# Fitting a nanobody to the helices and strand of a RelE/ParE toxin

This site asks one binder to handle two kinds of chemistry: a strand with backbone groups available for hydrogen bonding, and neighboring helices that mix nonpolar side chains with charged ones. The target is a RelE/ParE family toxin from a type II toxin-antitoxin system of Bacteroidota. All structures and effects on binding here are computed, and none has been tested experimentally.

Target sequence: MEQKPKFQVVYMQEAIEFLQSLNEKVRDKIAYNIGKSMLVLDKELFKKLDNTDIWEFRTIYNGMAYRLLAFWDTDTDTLVVATHGFTKKSQKTPPKEIAKAQEIRKKYFNSKNK

Starting nanobody: QWQLVESGGGLVQAGGSLRLSCTASGFTISLFAMAWYRQTAGNEREWVAFIGSGGQTSYAKSVKGRFTISRDNAKNTVYLQMNSLKPEDTAVYYCATVNGNNPDSREILKWGQGTPVTVSS

This is the structural model for those sequences.
């Protein structure tokens, strides 16, 4: 039975640049996990970061953790905006990455109100 | 780098069928929505069909019921099956990578080179 995706993803330029910087196998794994997140709820693949409106796509490949930060477009509830990505080198998502995503989100909604 | 290469165009009689293919290299199409556009001489490119990264499809009114867009992410390829072709379908067909979740968003990240289709009466 074919399932309809619960949301769609749009990528900001920096998220595209991050994905382009990765080798093909890592990109394929990330793409597969994002696709799964669109069909089924799985906090290991897509989860909200505590005390923020920022969400995180999560992929592990060859022991490396890859993260793509995102937020929901609250006007449509079916659109997720991926802001940028990074490789996770510590146990916690760095606060600077969260702040960067929050700044991008703010600019995104400000441009829509114009 | 990112490239899209279309194939499958050619000359066909009205009422006939063609299947266009668009293969991507340098990126993974499963991340993105994909679309087909077409262009006649002297005109802007016209949207034809859209397929979201999650598989949802939509079509221009002029082709609905005759054309089918599909994707095979394992082959990094998107297809346009064109049935019941009419002379007015004559155009250069372009594959495109779309950054958006619906046909109205239509931010094009990458265009293919195009494949010509001629439908004779």
């Amino acid at each position: 039975m074919e399932q309809k995706p619960k949301f769609q993803v749009v990528y900001m330029q920096e998220a595209i640049e991050f994905l382009q910087s990765l080798n093909e196998k890592v990109r394929d794994k990330i793409a597969y996990n994002i696709g799964k997140s669109m069909l089924v709820l799985d906090k290991e693949l897509f989860k909200k970061l505590d005390n923020t409106d920022i969400w995180e796509f999560r992929t592990i490949y060859n022991g490396m953790a890859y993260r793509l930060l995102a937020f929901w477009d609250t006007d449509t509830d079916t659109l997720v905006v991926a802001t940028h990505g990074f490789t996770k080198k510590s146990q916690k998502t760095p606060p600077k990455e969260i702040a960067k995503a929050q700044e991008i989100r703010k600019k995104y909604f400000n441009s829509k109100n114009k | 780098q990112w490239q899209l290469v279309e194939s499958g165009g050619g000359l066909v009689q009205a009422g006939g069928s063609l299947r266009l293919s668009c293969t991507a290299s340098g990126f993974t199409i499963s991340l993105f929505a994909m679309a087909w556009y077409r262009q006649t001489a002297g005109n802007e490119r016209e949207w034809v069909a859209f397929i979201g990264s999650g598989g949802q499809t939509s079509y221009a009114k002029s082709v609905k019921g005759r054309f089918t867009i599909s994707r095979d992410n394992a082959k990094n390829t998107v297809y346009l099956q064109m049935n019941s072709l009419k002379p007015e379908d004559t155009a250069v067909y372009y594959c495109a990578t779309v950054n958006g979740n619906n046909p109205d968003s239509r931010e094009i990240l990458k265009w293919g080179q195009g494949t010509p289709v001629t439908v004779s009466s």

Numbering is sequential along each chain and follows no antibody scheme. In the starting model, the binder's Leu31 and Phe32 in CDR1 and Asn99 in CDR3 gather around target Tyr11, while Gln56 in CDR2 hydrogen-bonds to target Gln8.

## Asn99Val and Leu109Ile

The predicted effect of Asn99Val with Leu109Ile on binding is severely detrimental. Asn99 lies against target Val10 and Tyr11 and hydrogen-bonds to the Tyr11 backbone, while Leu109 covers target Ile16. Valine's side chain cannot make that bond, a plausible cause, but the candidate has no reliable pose and neither substitution is tested alone. Both are dropped.

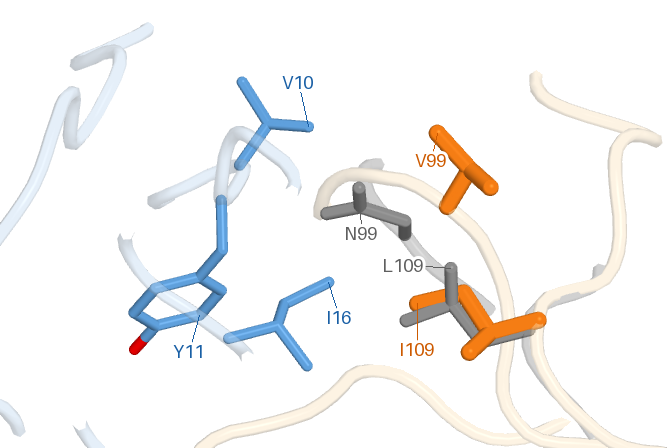
Asn99Val and Leu109Ile are overlaid on the earlier pose, with old side chains gray, new ones orange, and target Val10, Tyr11 and Ile16 blue. These views use one predicted model apiece and draw its polar contacts as dashes; the discussion ignores those that don't recur across predictions.

## Gly100Ala

The Gly100Ala form is predicted to grip the target less tightly than the starting design. Gly100 only grazes target Val10, and the alanine candidate cannot be placed with confidence. CDR3 may need glycine's backbone freedom beside Asn99, and the glycine stays.

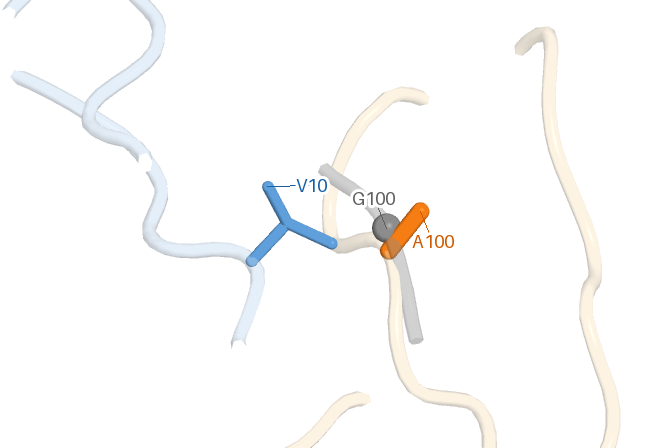
Gly100Ala is shown with target Val10.

## Ser30Gly

Should the binder carry Ser30Gly, its affinity is expected to rise, making this the best design so far. Either residue at this CDR1 position just brushes target Ala31, so contacts do not explain the gain. Glycine may let the loop settle more comfortably against the helix.

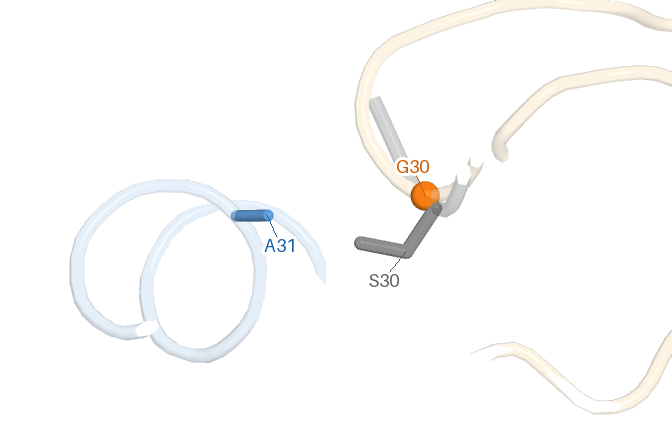
Ser30Gly is shown with target Ala31.

## Gly55Tyr

The computed effect of Gly55Tyr is detrimental. Gly55 in CDR2 has no persistent partner, whereas tyrosine leans on target Glu2. Elsewhere, binder Asn101 loses its contact with target Leu79. The new contact apparently does not repay the cost of replacing glycine, which is retained.

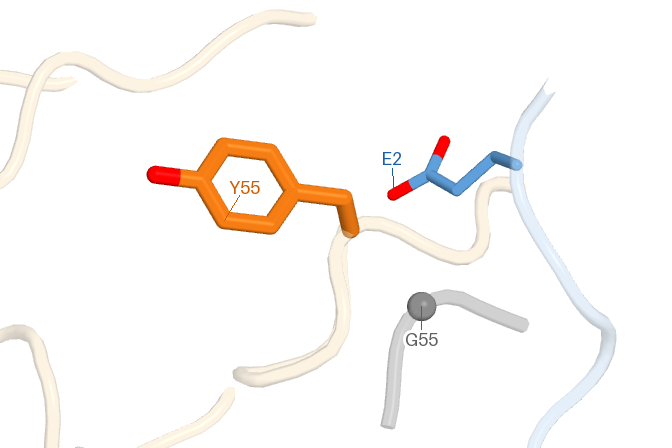
Gly55Tyr is shown with target Glu2.

## Asn101Phe

The Asn101Phe form grips about as tightly in the model as the best design so far. The ring meets target Gln8 and Leu79 just as asparagine does, suggesting that this CDR3 position has no particular need for an amide. The substitution is not carried forward.

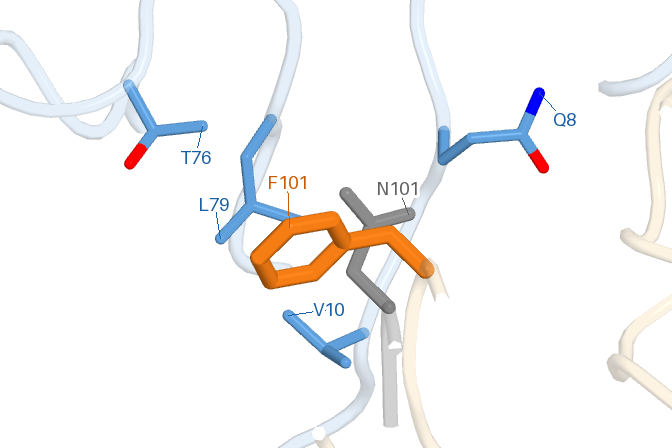
Asn101Phe is shown with target Gln8, Val10, Thr76 and Leu79.

## Gly54Ile and Asn101Ala

With Gly54Ile and Asn101Ala, predicted affinity rises, and both are kept. Gly54 in CDR2 only skims target Pro5, Gln8 and Met38, but isoleucine nestles among Pro5, Gly35, Met38 and Leu39. Ala101 keeps target Gln8 and gives up Leu79, while the backbone of binder Gly26 gains a hydrogen bond to target Gln20. Burying a nonpolar patch under isoleucine is an attractive explanation, although this candidate cannot apportion the credit.

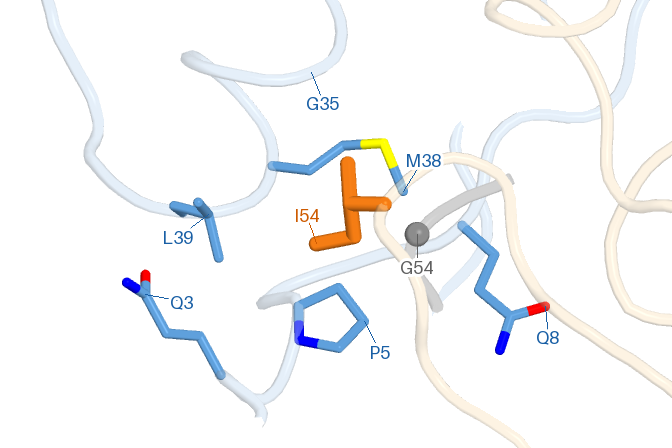
Gly54Ile is shown with target Pro5, Gln8, Gly35, Met38 and Leu39.

## Gly30Met and Ile54Trp

The modeled effect of Gly30Met with Ile54Trp is strongly unfavorable, and neither is kept. Methionine extends glycine's faint contact into packing against target Ala31 and Tyr32. Tryptophan meets target Pro5, Phe7 and Gln8, abandoning the helix residues Gly35, Met38 and Leu39. Hydrogen bonds also disappear between binder Thr28 and target Arg27, and between the binder's Leu31 backbone and target Tyr11. Bulk at either position may be levering the binder out of place.

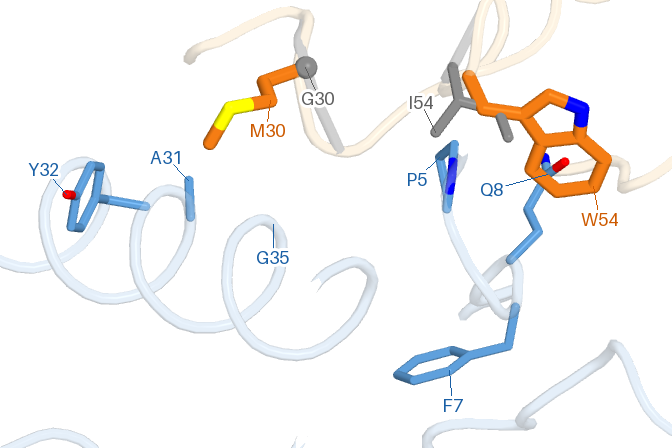
Gly30Met and Ile54Trp are shown with target Pro5, Phe7, Gln8, Ala31 and Tyr32, with the old binder overlaid on the new pose.

## Gly30Phe and Leu31Phe

The form carrying Gly30Phe and Leu31Phe is predicted to grip far less tightly and is set aside. Gly30 scarcely meets target Ala31, but Leu31 fits among target Tyr11, Leu19, Arg27 and Ala31, its backbone hydrogen-bonded to Tyr11. Adjacent rigid rings may overcrowd this region, though there is no trustworthy pose to show it.

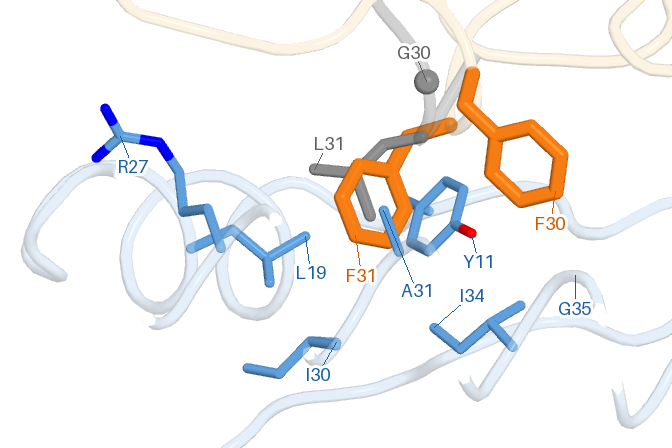
Gly30Phe and Leu31Phe are shown with target residues including Tyr11, Leu19, Arg27 and Ala31.

## Gly26Asn

Should the binder carry Gly26Asn, its computed affinity holds roughly steady. The backbone hydrogen bond from this CDR1 position to target Gln20 fades to a light touch, and the binder's framework residue Trp2 leaves target Ile16 and Gln20. These contacts may therefore contribute little. With nothing gained, Gly26 stays.

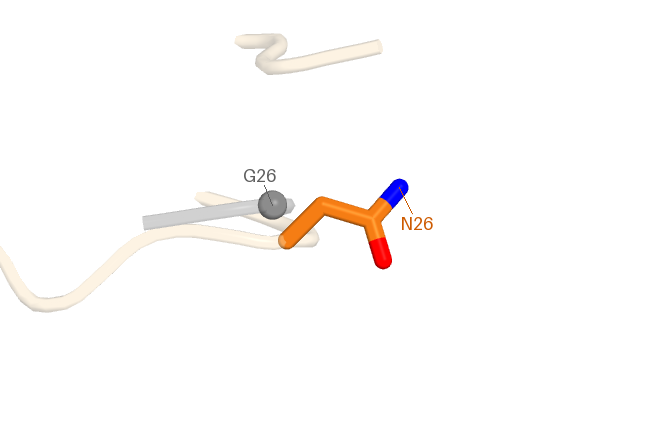
Gly26Asn is shown with no target residue close enough to draw.

## Gly55Asn

The predicted effect of Gly55Asn is severely detrimental. Glycine now grazes target Glu2 and asparagine finds no lasting partner, too small a change to explain the result. Since tyrosine also fares worse here, CDR2 may depend on a backbone conformation that favors glycine, which again stays.

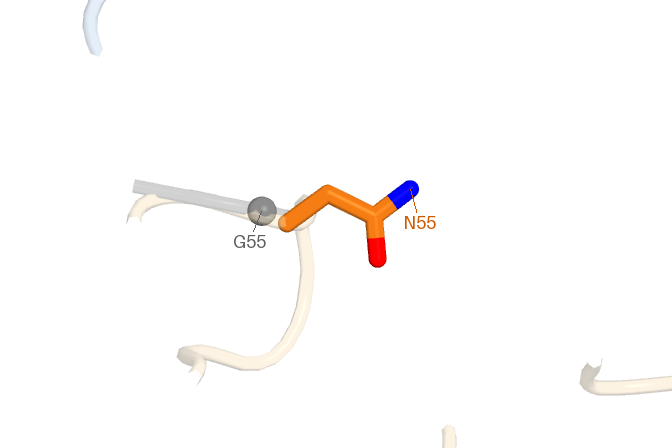
Gly55Asn is shown with no target residue within drawing distance.

## Ser53Met

The Ser53Met form is expected to grip more tightly and becomes the best design so far. Serine at this CDR2 position hardly reaches target Met38, whereas methionine lies against both Ile34 and Met38. Its long, flexible, nonpolar side chain probably covers helix surface that a short hydroxyl-bearing one leaves poorly packed.

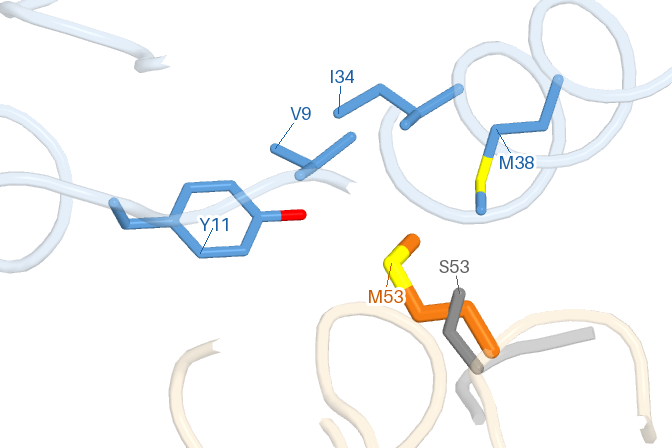
Ser53Met is shown with target Val9, Tyr11, Ile34 and Met38.

## Thr28Asn

With Thr28Asn, modeled affinity falls sharply, so threonine is retained. Thr28 in CDR1 both rests against target Arg27 and hydrogen-bonds to it, while asparagine bonds to target Asp28 instead. Exchanging one hydrogen bond for another seems not to replace the packing of threonine's compact, branched side chain.

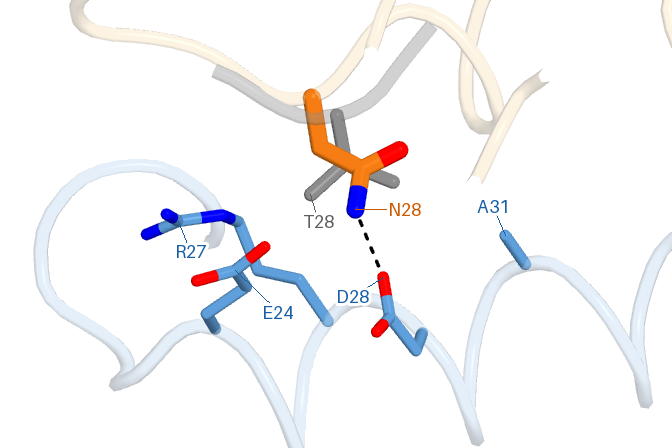
Thr28Asn is shown with target Glu24, Arg27, Asp28 and Ala31.

## Gly30Trp and Met53Trp

The computed effect of Gly30Trp with Met53Trp is strongly detrimental, and both are discarded. Beforehand, Gly30 brushes target Ala31 and Met53 covers target Ile34 and Met38; afterward, no dependable pose emerges. An indole may be too large at either place along this helix, but the pair cannot tell us which.

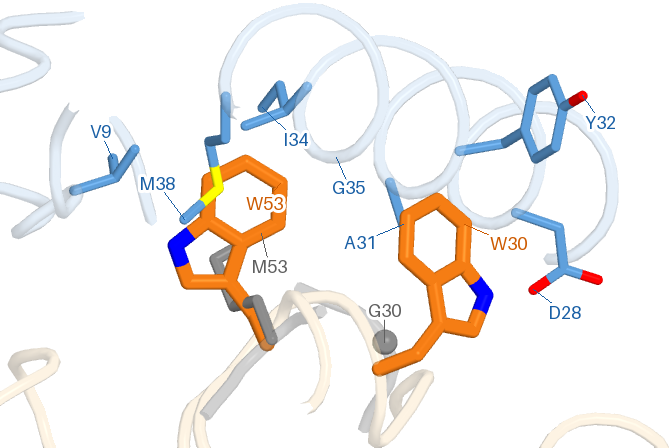
Gly30Trp and Met53Trp are overlaid on the earlier pose, with target residues including Ala31, Tyr32, Ile34 and Met38.

## Gly26Gln and Gln56Ile

The form with Gly26Gln and Gln56Ile is predicted to hold the target much less tightly, and neither substitution is kept. Position 26 trades a marginal contact with target Gln20 for one with Arg27. Isoleucine at 56 keeps target Pro5 and adds Glu2, but cannot make glutamine's hydrogen bond to target Gln8. Given that position 26 tolerates asparagine, the lost bond is the likelier cause, though it is not isolated here.

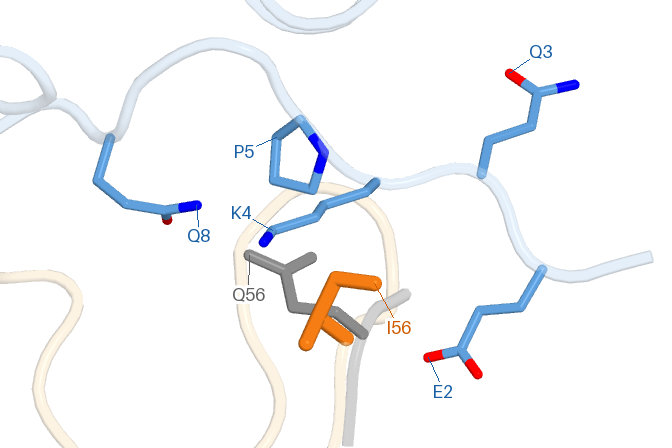
Gln56Ile is shown with target Glu2, Gln3, Lys4, Pro5 and Gln8.

## Gln56Thr

Should the binder carry Gln56Thr, its affinity is expected to fall. Threonine makes a backbone hydrogen bond to target Glu2, but loses both the Pro5 packing and the bond to Gln8. Polarity alone appears insufficient without the reach of glutamine, which stays.

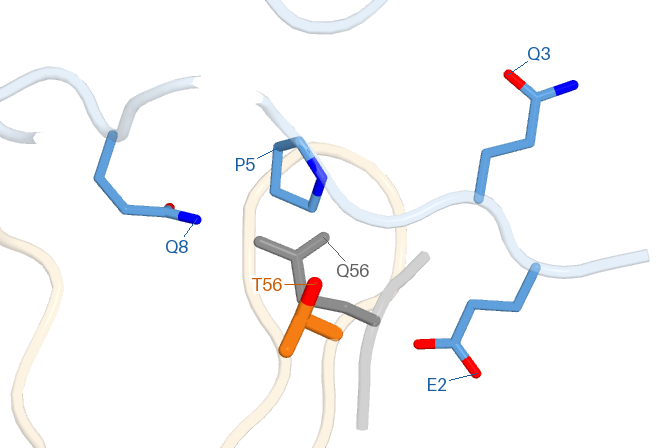
Gln56Thr is shown with target Glu2, Gln3, Pro5 and Gln8.

## Ile54Val

The predicted effect of Ile54Val is favorable, and it is kept. Valine meets the same target residues as isoleucine, Pro5, Gly35, Met38 and Leu39, so the contacts leave the gain unexplained. Being one carbon smaller, it may fit the patch with less strain.

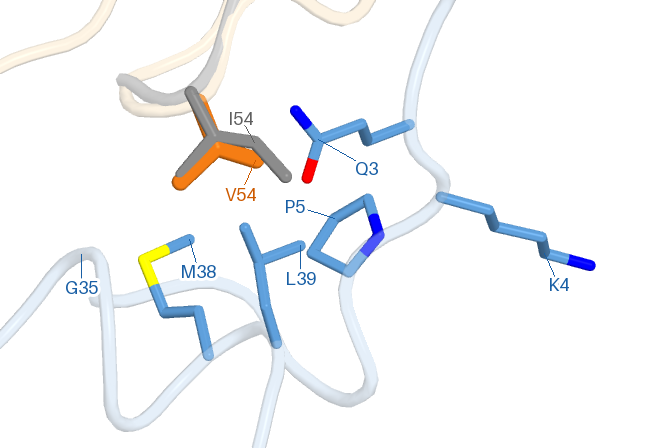
Ile54Val is shown with target Pro5, Gly35, Met38 and Leu39.

## Ser30Gly, Ser53Met, Gly54Val and Asn101Ala together

The best design overall carries these four substitutions. Its interface is modeled with confidence, and it is predicted to bind far better than the starting nanobody.

Final sequence: QWQLVESGGGLVQAGGSLRLSCTASGFTIGLFAMAWYRQTAGNEREWVAFIGMVGQTSYAKSVKGRFTISRDNAKNTVYLQMNSLKPEDTAVYYCATVNGANPDSREILKWGQGTPVTVSS

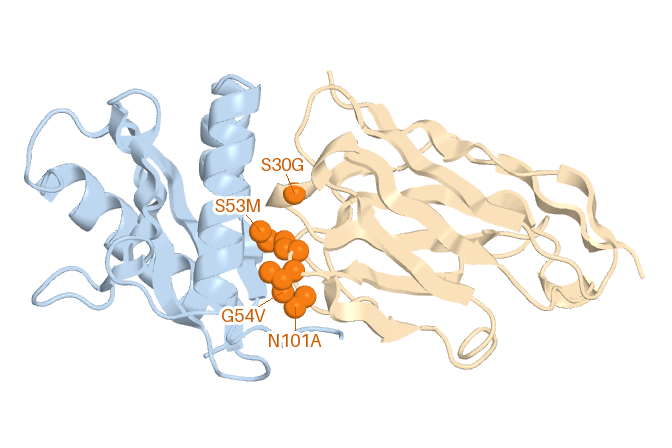
The final complex has the target in pale blue and the binder in pale orange, with side chains that differ from the start as orange spheres.

The predictions favor a binder that surrounds target Tyr11 with Leu31, Phe32 and Asn99, combining nonpolar packing with hydrogen bonds from the Leu31 backbone and the Asn99 amide. In CDR2 they favor moderately sized nonpolar side chains: methionine at 53 against target Val9, Ile34 and Met38, and valine at 54 against target Pro5, Gly35, Met38 and Leu39. Polar residues do best when their shape and reach match a partner, as with binder Thr28 at target Arg27 and binder Gln56 at target Gln8.

Binder positions 26 and 101 look more forgiving, while glycine is preferred at 30, 55 and 100. The models argue against replacing those glycines or disturbing the polar pairs. They also discourage large side chains at 30 and aromatic rings at 31, 53 and 54, although that evidence comes entirely from paired substitutions.